# Mutating a minibinder against a Leptospira copper-binding protein

The target is a four-helix bundle copper-binding protein from Leptospira.

Target sequence: MNRKQFVTNSAALFAGASLLSNLAAEDHKHDPSMKMSSGNSKYSKALMSAIHCKLAAELCLSHCISEMAGGDKSLGSCASSTKEVIAACDAFISLASQNSSFTKKSAQLCAEICQSCAKECKKHADHHKECKDCMESCLSCAKEMAKV

Starting binder: SFDAFFDYFEELAPKQMEFVTSLSAKGVIEFMPDYFDYVVGMNNLLANLEAALERNRGDNSPEMQRARKRFEVMKAKFAELKRRFEQHAREQLQ

The predicted pose of the binder on its target:
């Protein structure tokens, strides 16, 4: 089983349960009394932002590498910036998950790197969807990191 | 039917457990958003299914007695998956 299969099969499980609940009785939407369950830590929003931003940066980096391999050399600075974002997000995720005393410093650095990457990705956002997505994720992540 | 639903879950559960406990540090980080979504979805699923079984608590048929037992097993398997993944994630992200 891979990650995509996990998500797809879980969605099928949820759909099946919803149908079963409707057949048995009226579905009463349960307002979760708990927030994001195991992620209800002090840094939950910042962790989620860093994870999403890392994913967007990895997809953007993959796109930049593919375009440069095809002859488009203009994406070099965007590729370098996404590598920096990936590193900064990894560091923050590791430190925040351990509730490290270095978490705030890591968040400050991550915010600065994300803002720099957003500037680089903006130059290509009109022509490269992956750069636009990365720019938006970086701006959102920098905002959440400022609140750490 | 309840039996068809629980059959699907019980086939899926060991595959989900193997997946979440075999992730590398990078894999754990990349999966974490999907894990949070999965936990929220499962909490909602279990609450709705519990309510459906409760509305039918007067039904003592073998099918309903079996469904209640399988539901308790499902809750236990979900709790164990959370425990195992969160322990694995702490180990990988040290």
């Amino acid at each position: 089983m891979n990650r995509k299969q996990f998500v797809t099969n879980s969605a099928a499980l949820f759909a099946g349960a919803s149908l079963l609940s409707n057949l048995a009785a009226e579905d009463h939407k349960h307002d979760p009394s708990m927030k994001m369950s195991s992620g209800n830590s002090k840094y939950s929003k910042a962790l989620m932002s860093a994870i999403h931003c890392k994913l967007a940066a990895e997809l953007c980096l993959s796109h930049c590498i593919s375009e440069m391999a095809g002859g488009d050399k203009s994406l070099g600075s965007c590729a370098s910036s996404t590598k920096e974002v990936i590193a900064a997000c990894d560091a923050f995720i590791s430190l925040a998950s351990q509730n490290s005393s270095f978490t705030k410093k890591s968040a400050q650095l991550c915010a600065e790197i994300c803002q720099s990457c957003a500037k680089e990705c903006k130059k290509h956002a009109d022509h490269h969807k992956e750069c636009k997505d990365c720019m938006e994720s970086c701006l959102s992540c920098a905002k959440e990191m400022a609140k750490v | 039917s309840f039996d068809a639903f629980f059959d699907y879950f019980e086939e899926l559960a060991p595959k989900q457990m193997e997946f979440v406990t075999s992730l590398s540090a990078k894999g754990v980080i990349e999966f974490m958003p999907d894990y949070f979504d999965y936990v929220v979805g499962m909490n909602n699923l279990l609450a709705n299914l519990e309510a459906a079984l409760e509305r039918n608590r007067g039904d003592n048929s073998p099918e309903m007695q079996r469904a209640r037992k399988r539901f308790e097993v499902m809750k236990a398997k979900f709790a164990e998956l959370k425990r195992r993944f969160e322990q694995h994630a702490r180990e990988q992200l040290q």

All structures and binding effects described here are computed, not measured.

1. The first variant is p.Tyr8Phe + p.Tyr38Ala, in binder helices 1 and 2. The starting design has no reliable docking position, so neither tyrosine has known contacts. Predicted binding worsens. The variant also fails to settle on the target, leaving no contacts to explain the result. The starting design remains the baseline.

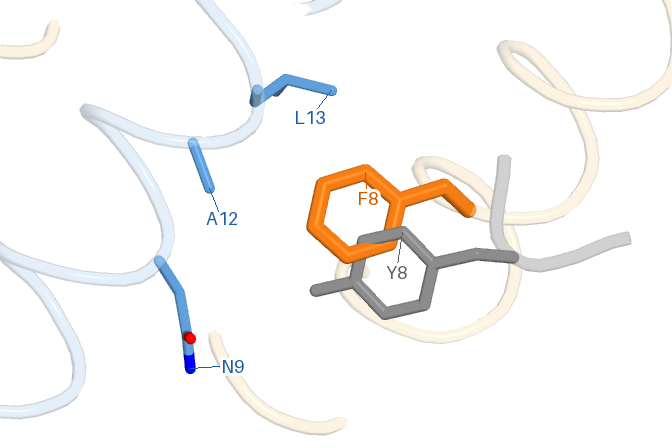
p.Tyr8Phe near target Asn9, Ala12 and Leu13, with the old side chain gray, the new one orange and target residues blue. The close-ups each come from a single predicted structure, whose polar contacts are dashed; the text goes by what most predictions agree on, which may be fewer bonds.

2. In p.Phe36Leu + p.Asn43Leu, two helix 2 residues without known contacts become leucines. Think of this as a predicted upgrade to binding. A defined pose emerges, with Leu36 against target Glu58 and Ser62, and Leu43 against target Ile65. Two turns apart, the leucines plausibly form a nonpolar ridge along one target helix. Both enter the baseline.

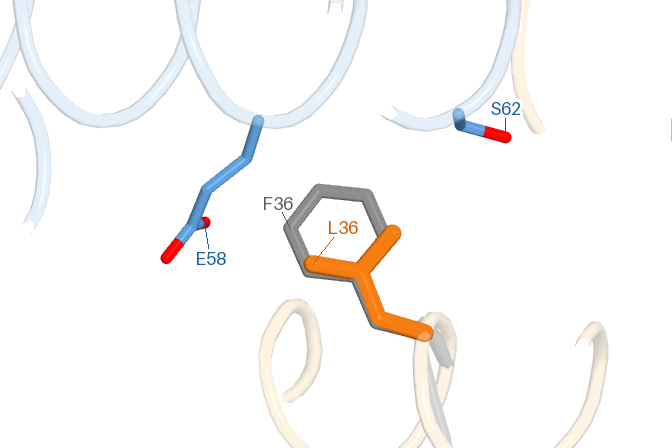
p.Phe36Leu beside target Glu58 and Ser62, with the old binder overlaid on the new pose.

3. Next comes p.Gln16Glu + p.Gln92Ile. Gln16, in helix 1, rests on target Met1 and Phe6 and hydrogen-bonds to Ser10; Gln92, in helix 3, has no lasting contact. Binding probably improves in the model. Glu16 keeps the packing without the hydrogen bond, Ile92 meets target Leu55, and the backbone of binder Leu93 bonds to target His52. Better anchoring of helix 3 may explain the gain. Both mutations are kept.

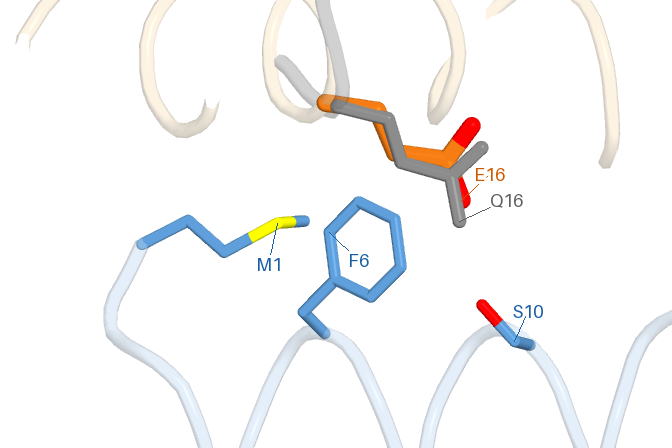
p.Gln16Glu with target Met1, Phe6 and Ser10.

4. p.Ile29Met + p.Leu36Met alters helix 2, where Ile29 touches target Ile51 and Leu36 touches target Glu58 and Ser62. Computed binding worsens. The methionines keep those partners and Met36 adds target Leu61, but binder Leu43 loses target Ala69. Flexible chains may hold this surface less firmly than branched ones. The baseline stands.

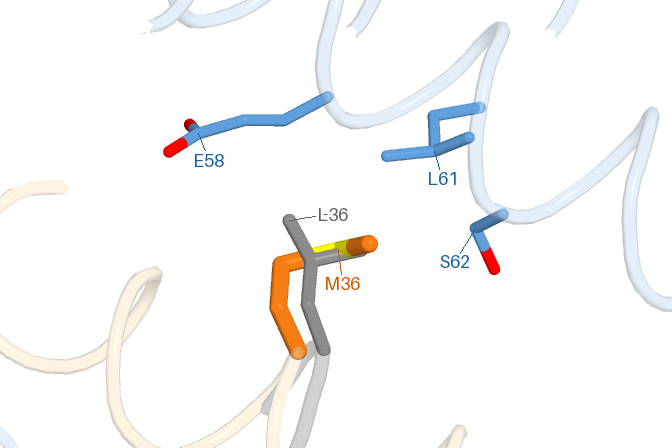
p.Leu36Met with target Glu58, Leu61 and Ser62.

5. Consider p.Asp34His + p.Asn48Thr. Asp34 forms a salt bridge with target Arg3, contacts Val7 and hydrogen-bonds to His30, while Asn48 grazes target Ser21 and Leu23. Expect a roughly neutral effect on binding. His34 lies against target Arg3 and Val7, and Thr48 stays peripheral. The salt bridge seems dispensable, perhaps because ring packing compensates. Neither mutation is kept.

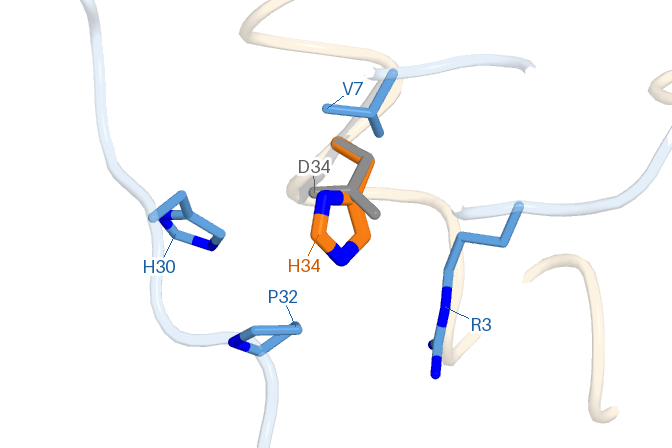
p.Asp34His among target Arg3, Val7, His30 and Pro32.

6. p.Gly41Leu + p.Glu86Trp enlarges two residues. Gly41 just brushes target Phe14; Glu86, in helix 3, lies on target Leu59 and hydrogen-bonds to Ser62. Predicted binding deteriorates sharply, and no dependable pose remains. Either bulky side chain could crowd the interface, and tryptophan cannot accept a hydrogen bond as glutamate does. The baseline is unchanged.

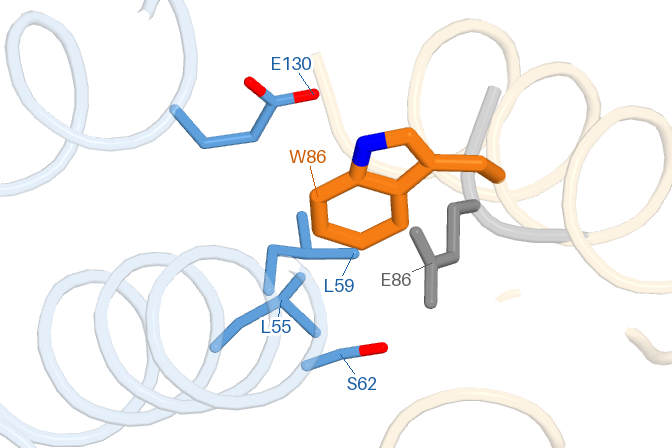
p.Glu86Trp overlaid on the earlier pose, near target Leu55, Leu59, Ser62 and Glu130.

7. In p.Gly27Glu + p.Leu45Phe, Gly27 has no regular partner, while Leu45 sits on target Leu13, Phe14 and Ala17. Modelled binding improves. Phe45 covers the same patch, and Glu27 stays clear of the target. Binder Tyr38 also gains target Phe14, and binder Asn48 bonds to target Ser21. The ring may fill the patch better, or glutamate may steady helix 2. Both join the baseline.

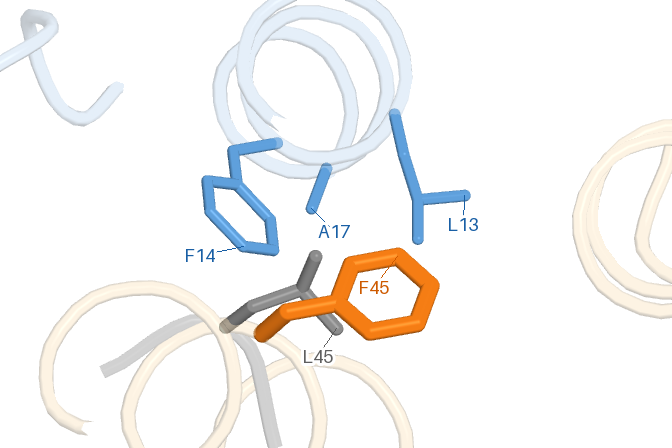
p.Leu45Phe against target Leu13, Phe14 and Ala17.

8. Now take p.Phe5Tyr + p.Phe9Met + p.Leu12Tyr + p.Leu93Met. Phe5 touches target Gly16 and Leu20, Phe9 target Leu13, Leu12 target Asn9, and Leu93 target His52, Leu55 and Ala56. Think of this set as about neutral for predicted binding. Met93 adds target Leu59, while all three helix 1 replacements loosen their contacts. Gains and losses may cancel, and the baseline stays.

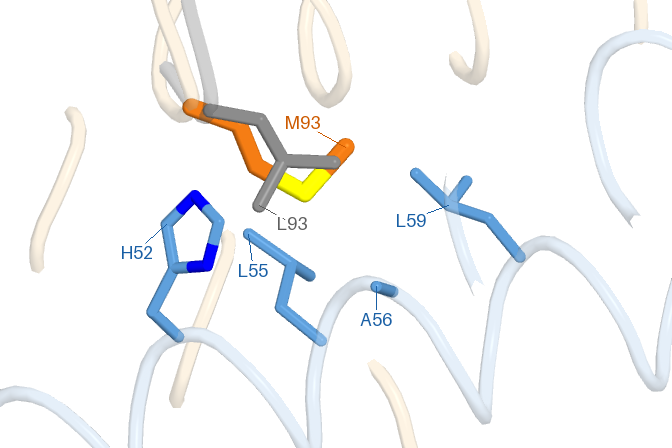
p.Leu93Met with target His52, Leu55, Ala56 and Leu59.

9. p.Asp37Leu + p.Gly41Gln replaces Asp37, which contacts target His28 and hydrogen-bonds to His30, and Gly41, near target Phe14. Binding is expected to deteriorate. Leu37 loses both histidines, while Gln41 presses on target Phe14. Leucine may suit these polar surroundings poorly, or position 41 may have little room. The variant is set aside.

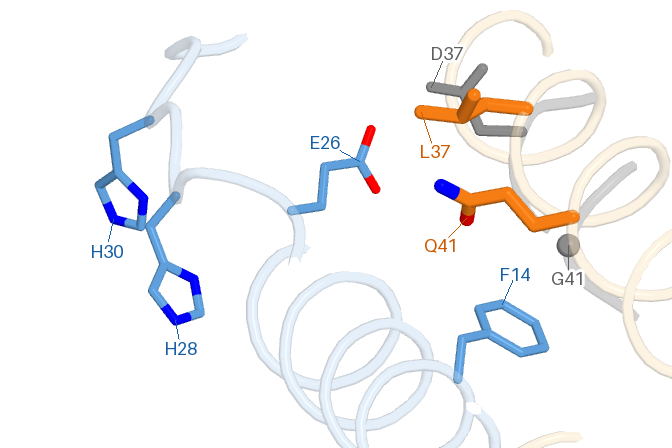
p.Asp37Leu + p.Gly41Gln near target Phe14, Glu26, His28 and His30.

10. p.Asp37Pro + p.Glu86Gln revisits Asp37, beside the target histidines, and Glu86, on target Leu59 and Ser62. Predicted binding worsens greatly, with no trustworthy pose. Proline could disrupt helix 2, and glutamine removes the charge at 86 while preserving its shape. Either might be responsible, and neither is kept.

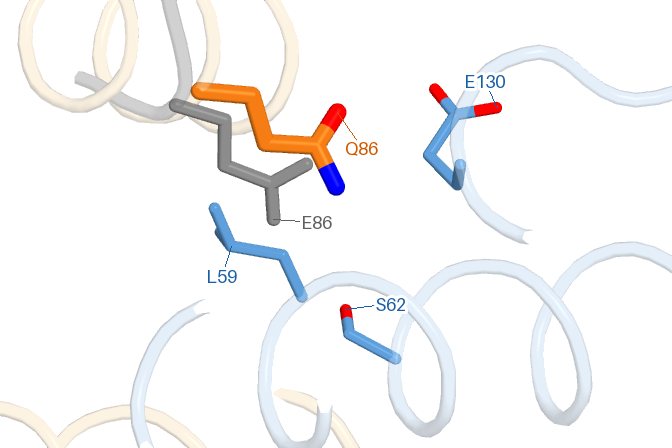
p.Glu86Gln near target Leu59, Ser62 and Glu130.

11. In p.Val39Arg + p.Phe45Tyr, Val39 skims target Ser62 and Ser66, and Phe45 covers target Leu13, Phe14 and Ala17. Think of the pair as a predicted downgrade to binding. Arg39 hydrogen-bonds to both serines, but binder Lys82 loses its bonds to them, suggesting a mere exchange of donors. Tyr45 keeps its contacts yet brings a hydroxyl to a nonpolar patch. The baseline stands.

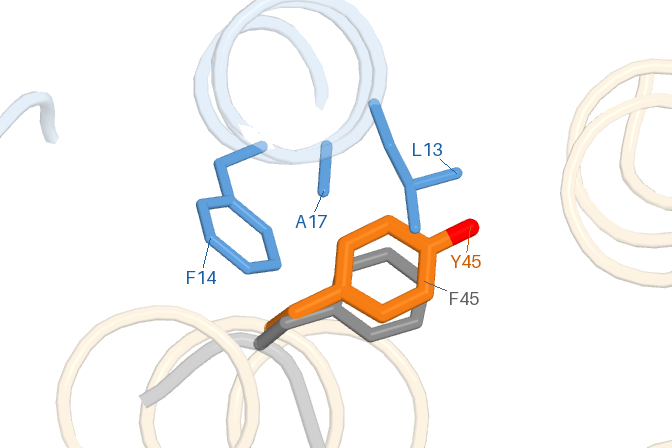
p.Phe45Tyr against target Leu13, Phe14 and Ala17.

12. Next is p.Leu36Asp + p.Tyr38Phe. Leu36 leans on target Glu58 and Ser62, and Tyr38 on target Phe6 and Phe14. For this variant, computed binding deteriorates severely and the pose becomes uncertain. Repulsion between Asp36 and target Glu58 is a plausible cause, though the lost tyrosine hydroxyl could contribute. Both mutations are dropped.

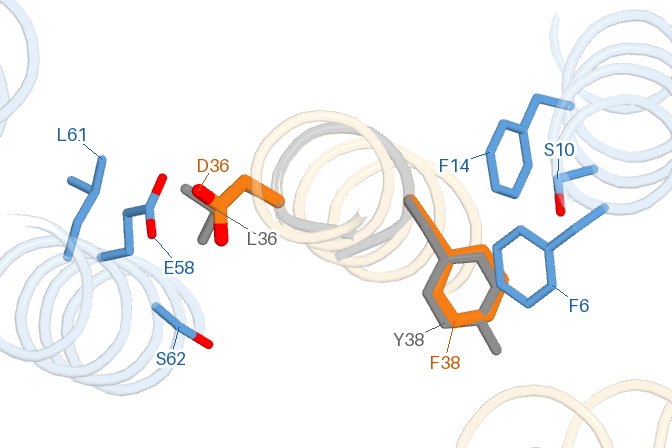
p.Leu36Asp + p.Tyr38Phe overlaid on the earlier pose, near target Phe6, Phe14, Glu58 and Ser62.

13. p.Phe45Leu + p.Glu86Arg changes the ring on target Leu13, Phe14 and Ala17, and the acid on target Leu59 and Ser62. Modelled binding worsens markedly, leaving no reliable pose. Earlier baselines dock with Leu45, so suspicion falls on the charge reversal at 86, although it is not tested alone. The baseline is retained.

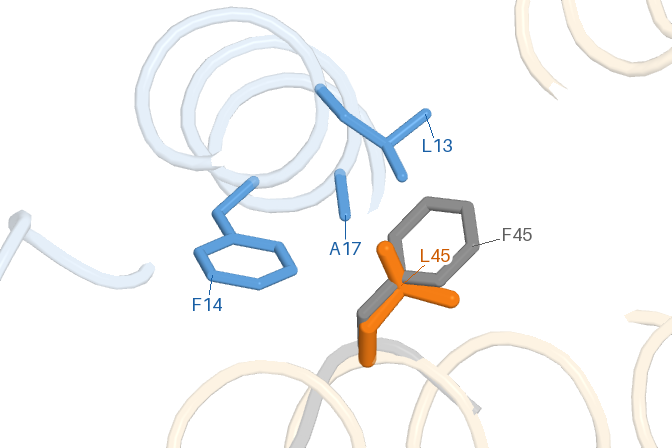
p.Phe45Leu overlaid on the earlier pose, beside target Leu13, Phe14 and Ala17.

14. In p.Phe5Tyr + p.Pro33Leu, Phe5 meets target Gly16 and Leu20, and Pro33 meets target His30. Expect a large downgrade to binding. The binder has no clear placement. Since variant 8 tolerates Tyr5, the likelier cause is losing Pro33, which may shape helix 2. Neither mutation goes forward.

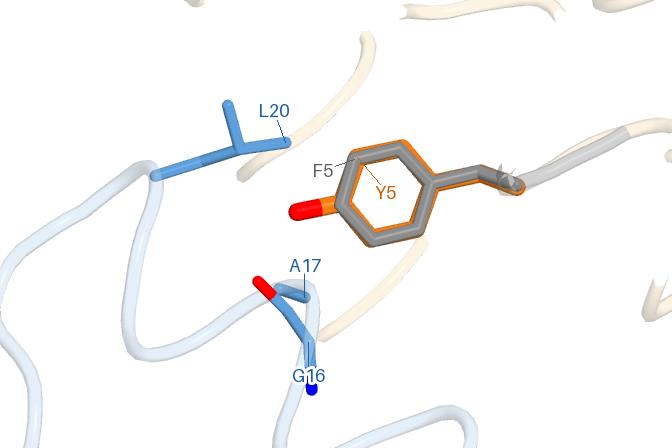
p.Phe5Tyr overlaid on the earlier pose, near target Gly16, Ala17 and Leu20.

15. p.Glu16Gln + p.Leu36Phe + p.Leu43Asn + p.Ile92Gln restores four starting residues. In this baseline, Glu16 contacts target Met1, Phe6 and Ser10; Leu36 target Glu58 and Ser62; Leu43 target Ile65 and Ala69; and Ile92 target Leu55. Predicted binding deteriorates steeply, and the pose dissolves. Glu27 and Phe45 apparently cannot sustain the interface without this group, so the baseline stays.

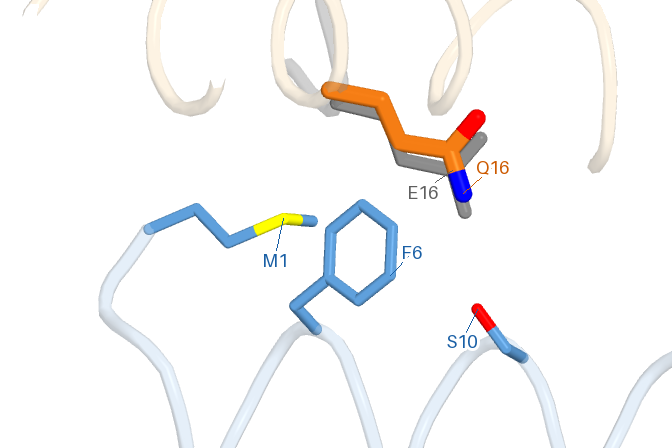
p.Glu16Gln overlaid on the earlier pose, near target Met1, Phe6 and Ser10.

16. Consider p.Phe5Met + p.Phe9Val + p.Glu11Thr + p.Asp37Asn. Phe5 touches target Gly16 and Leu20, Phe9 target Leu13, and Asp37 target His28 and His30; Glu11 has no steady partner. Computed binding improves. Val9 keeps target Leu13, but Met5, Thr11 and Asn37 make no persistent contact. The contacts do not explain the gain, though they suggest the histidines are optional partners. All four mutations are kept.

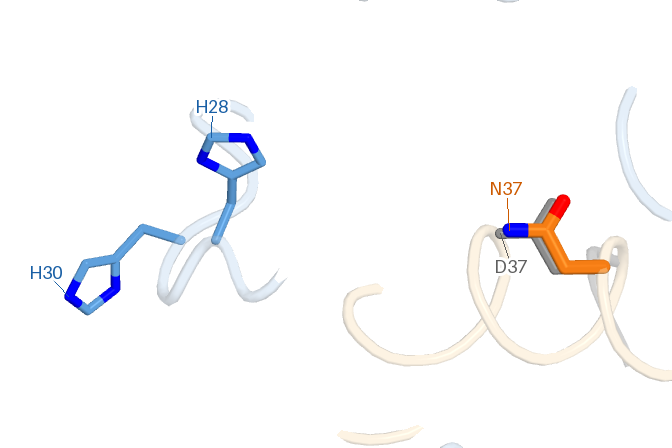
p.Asp37Asn near target His28 and His30.

The best design is variant 16, which also carries the mutations of variants 2, 3 and 7. It has a well-defined modelled interface and far better predicted binding than the start.

Final binder: SFDAMFDYVETLAPKEMEFVTSLSAKEVIEFMPDYLNYVVGMLNFLANLEAALERNRGDNSPEMQRARKRFEVMKAKFAELKRRFEQHAREILQ

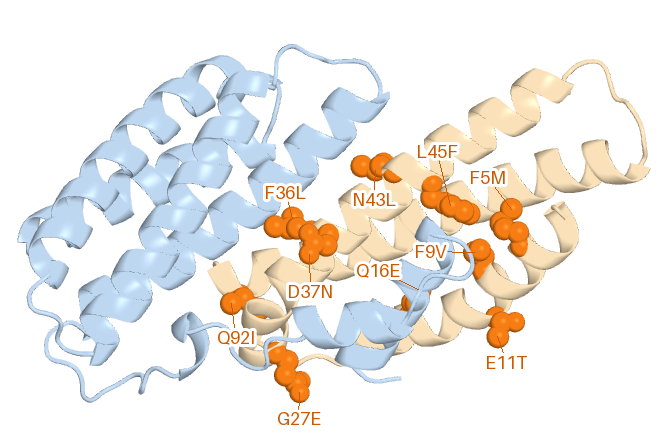
The final complex, with the target pale blue, the binder pale orange and side chains that differ from the start as orange spheres.

## What the target wants

The predictions favor nonpolar coverage of two target surfaces. On the first, which includes target Phe6, Leu13 and Phe14, they favor aromatic rings at binder positions 19, 31, 38 and 45, with Glu16 against target Met1 and Phe6. On the second, running from target Ile51 to Ala69, they favor branched aliphatic side chains: binder Ile29, Leu36, Leu43, Ile92 and Leu93. Binder Lys82 and Glu86 add hydrogen bonds to target Ser62, and Lys82 also reaches target Ser66. Binder positions 5, 34 and 48 appear more forgiving.

The predictions disfavor replacing binder Glu86 or Pro33, placing an acid at 36, enlarging Gly41, putting leucine or proline at 37, and adding arginine at 39 or a hydroxyl at 45. Every mutation here is tested alongside others, so these preferences remain inferences.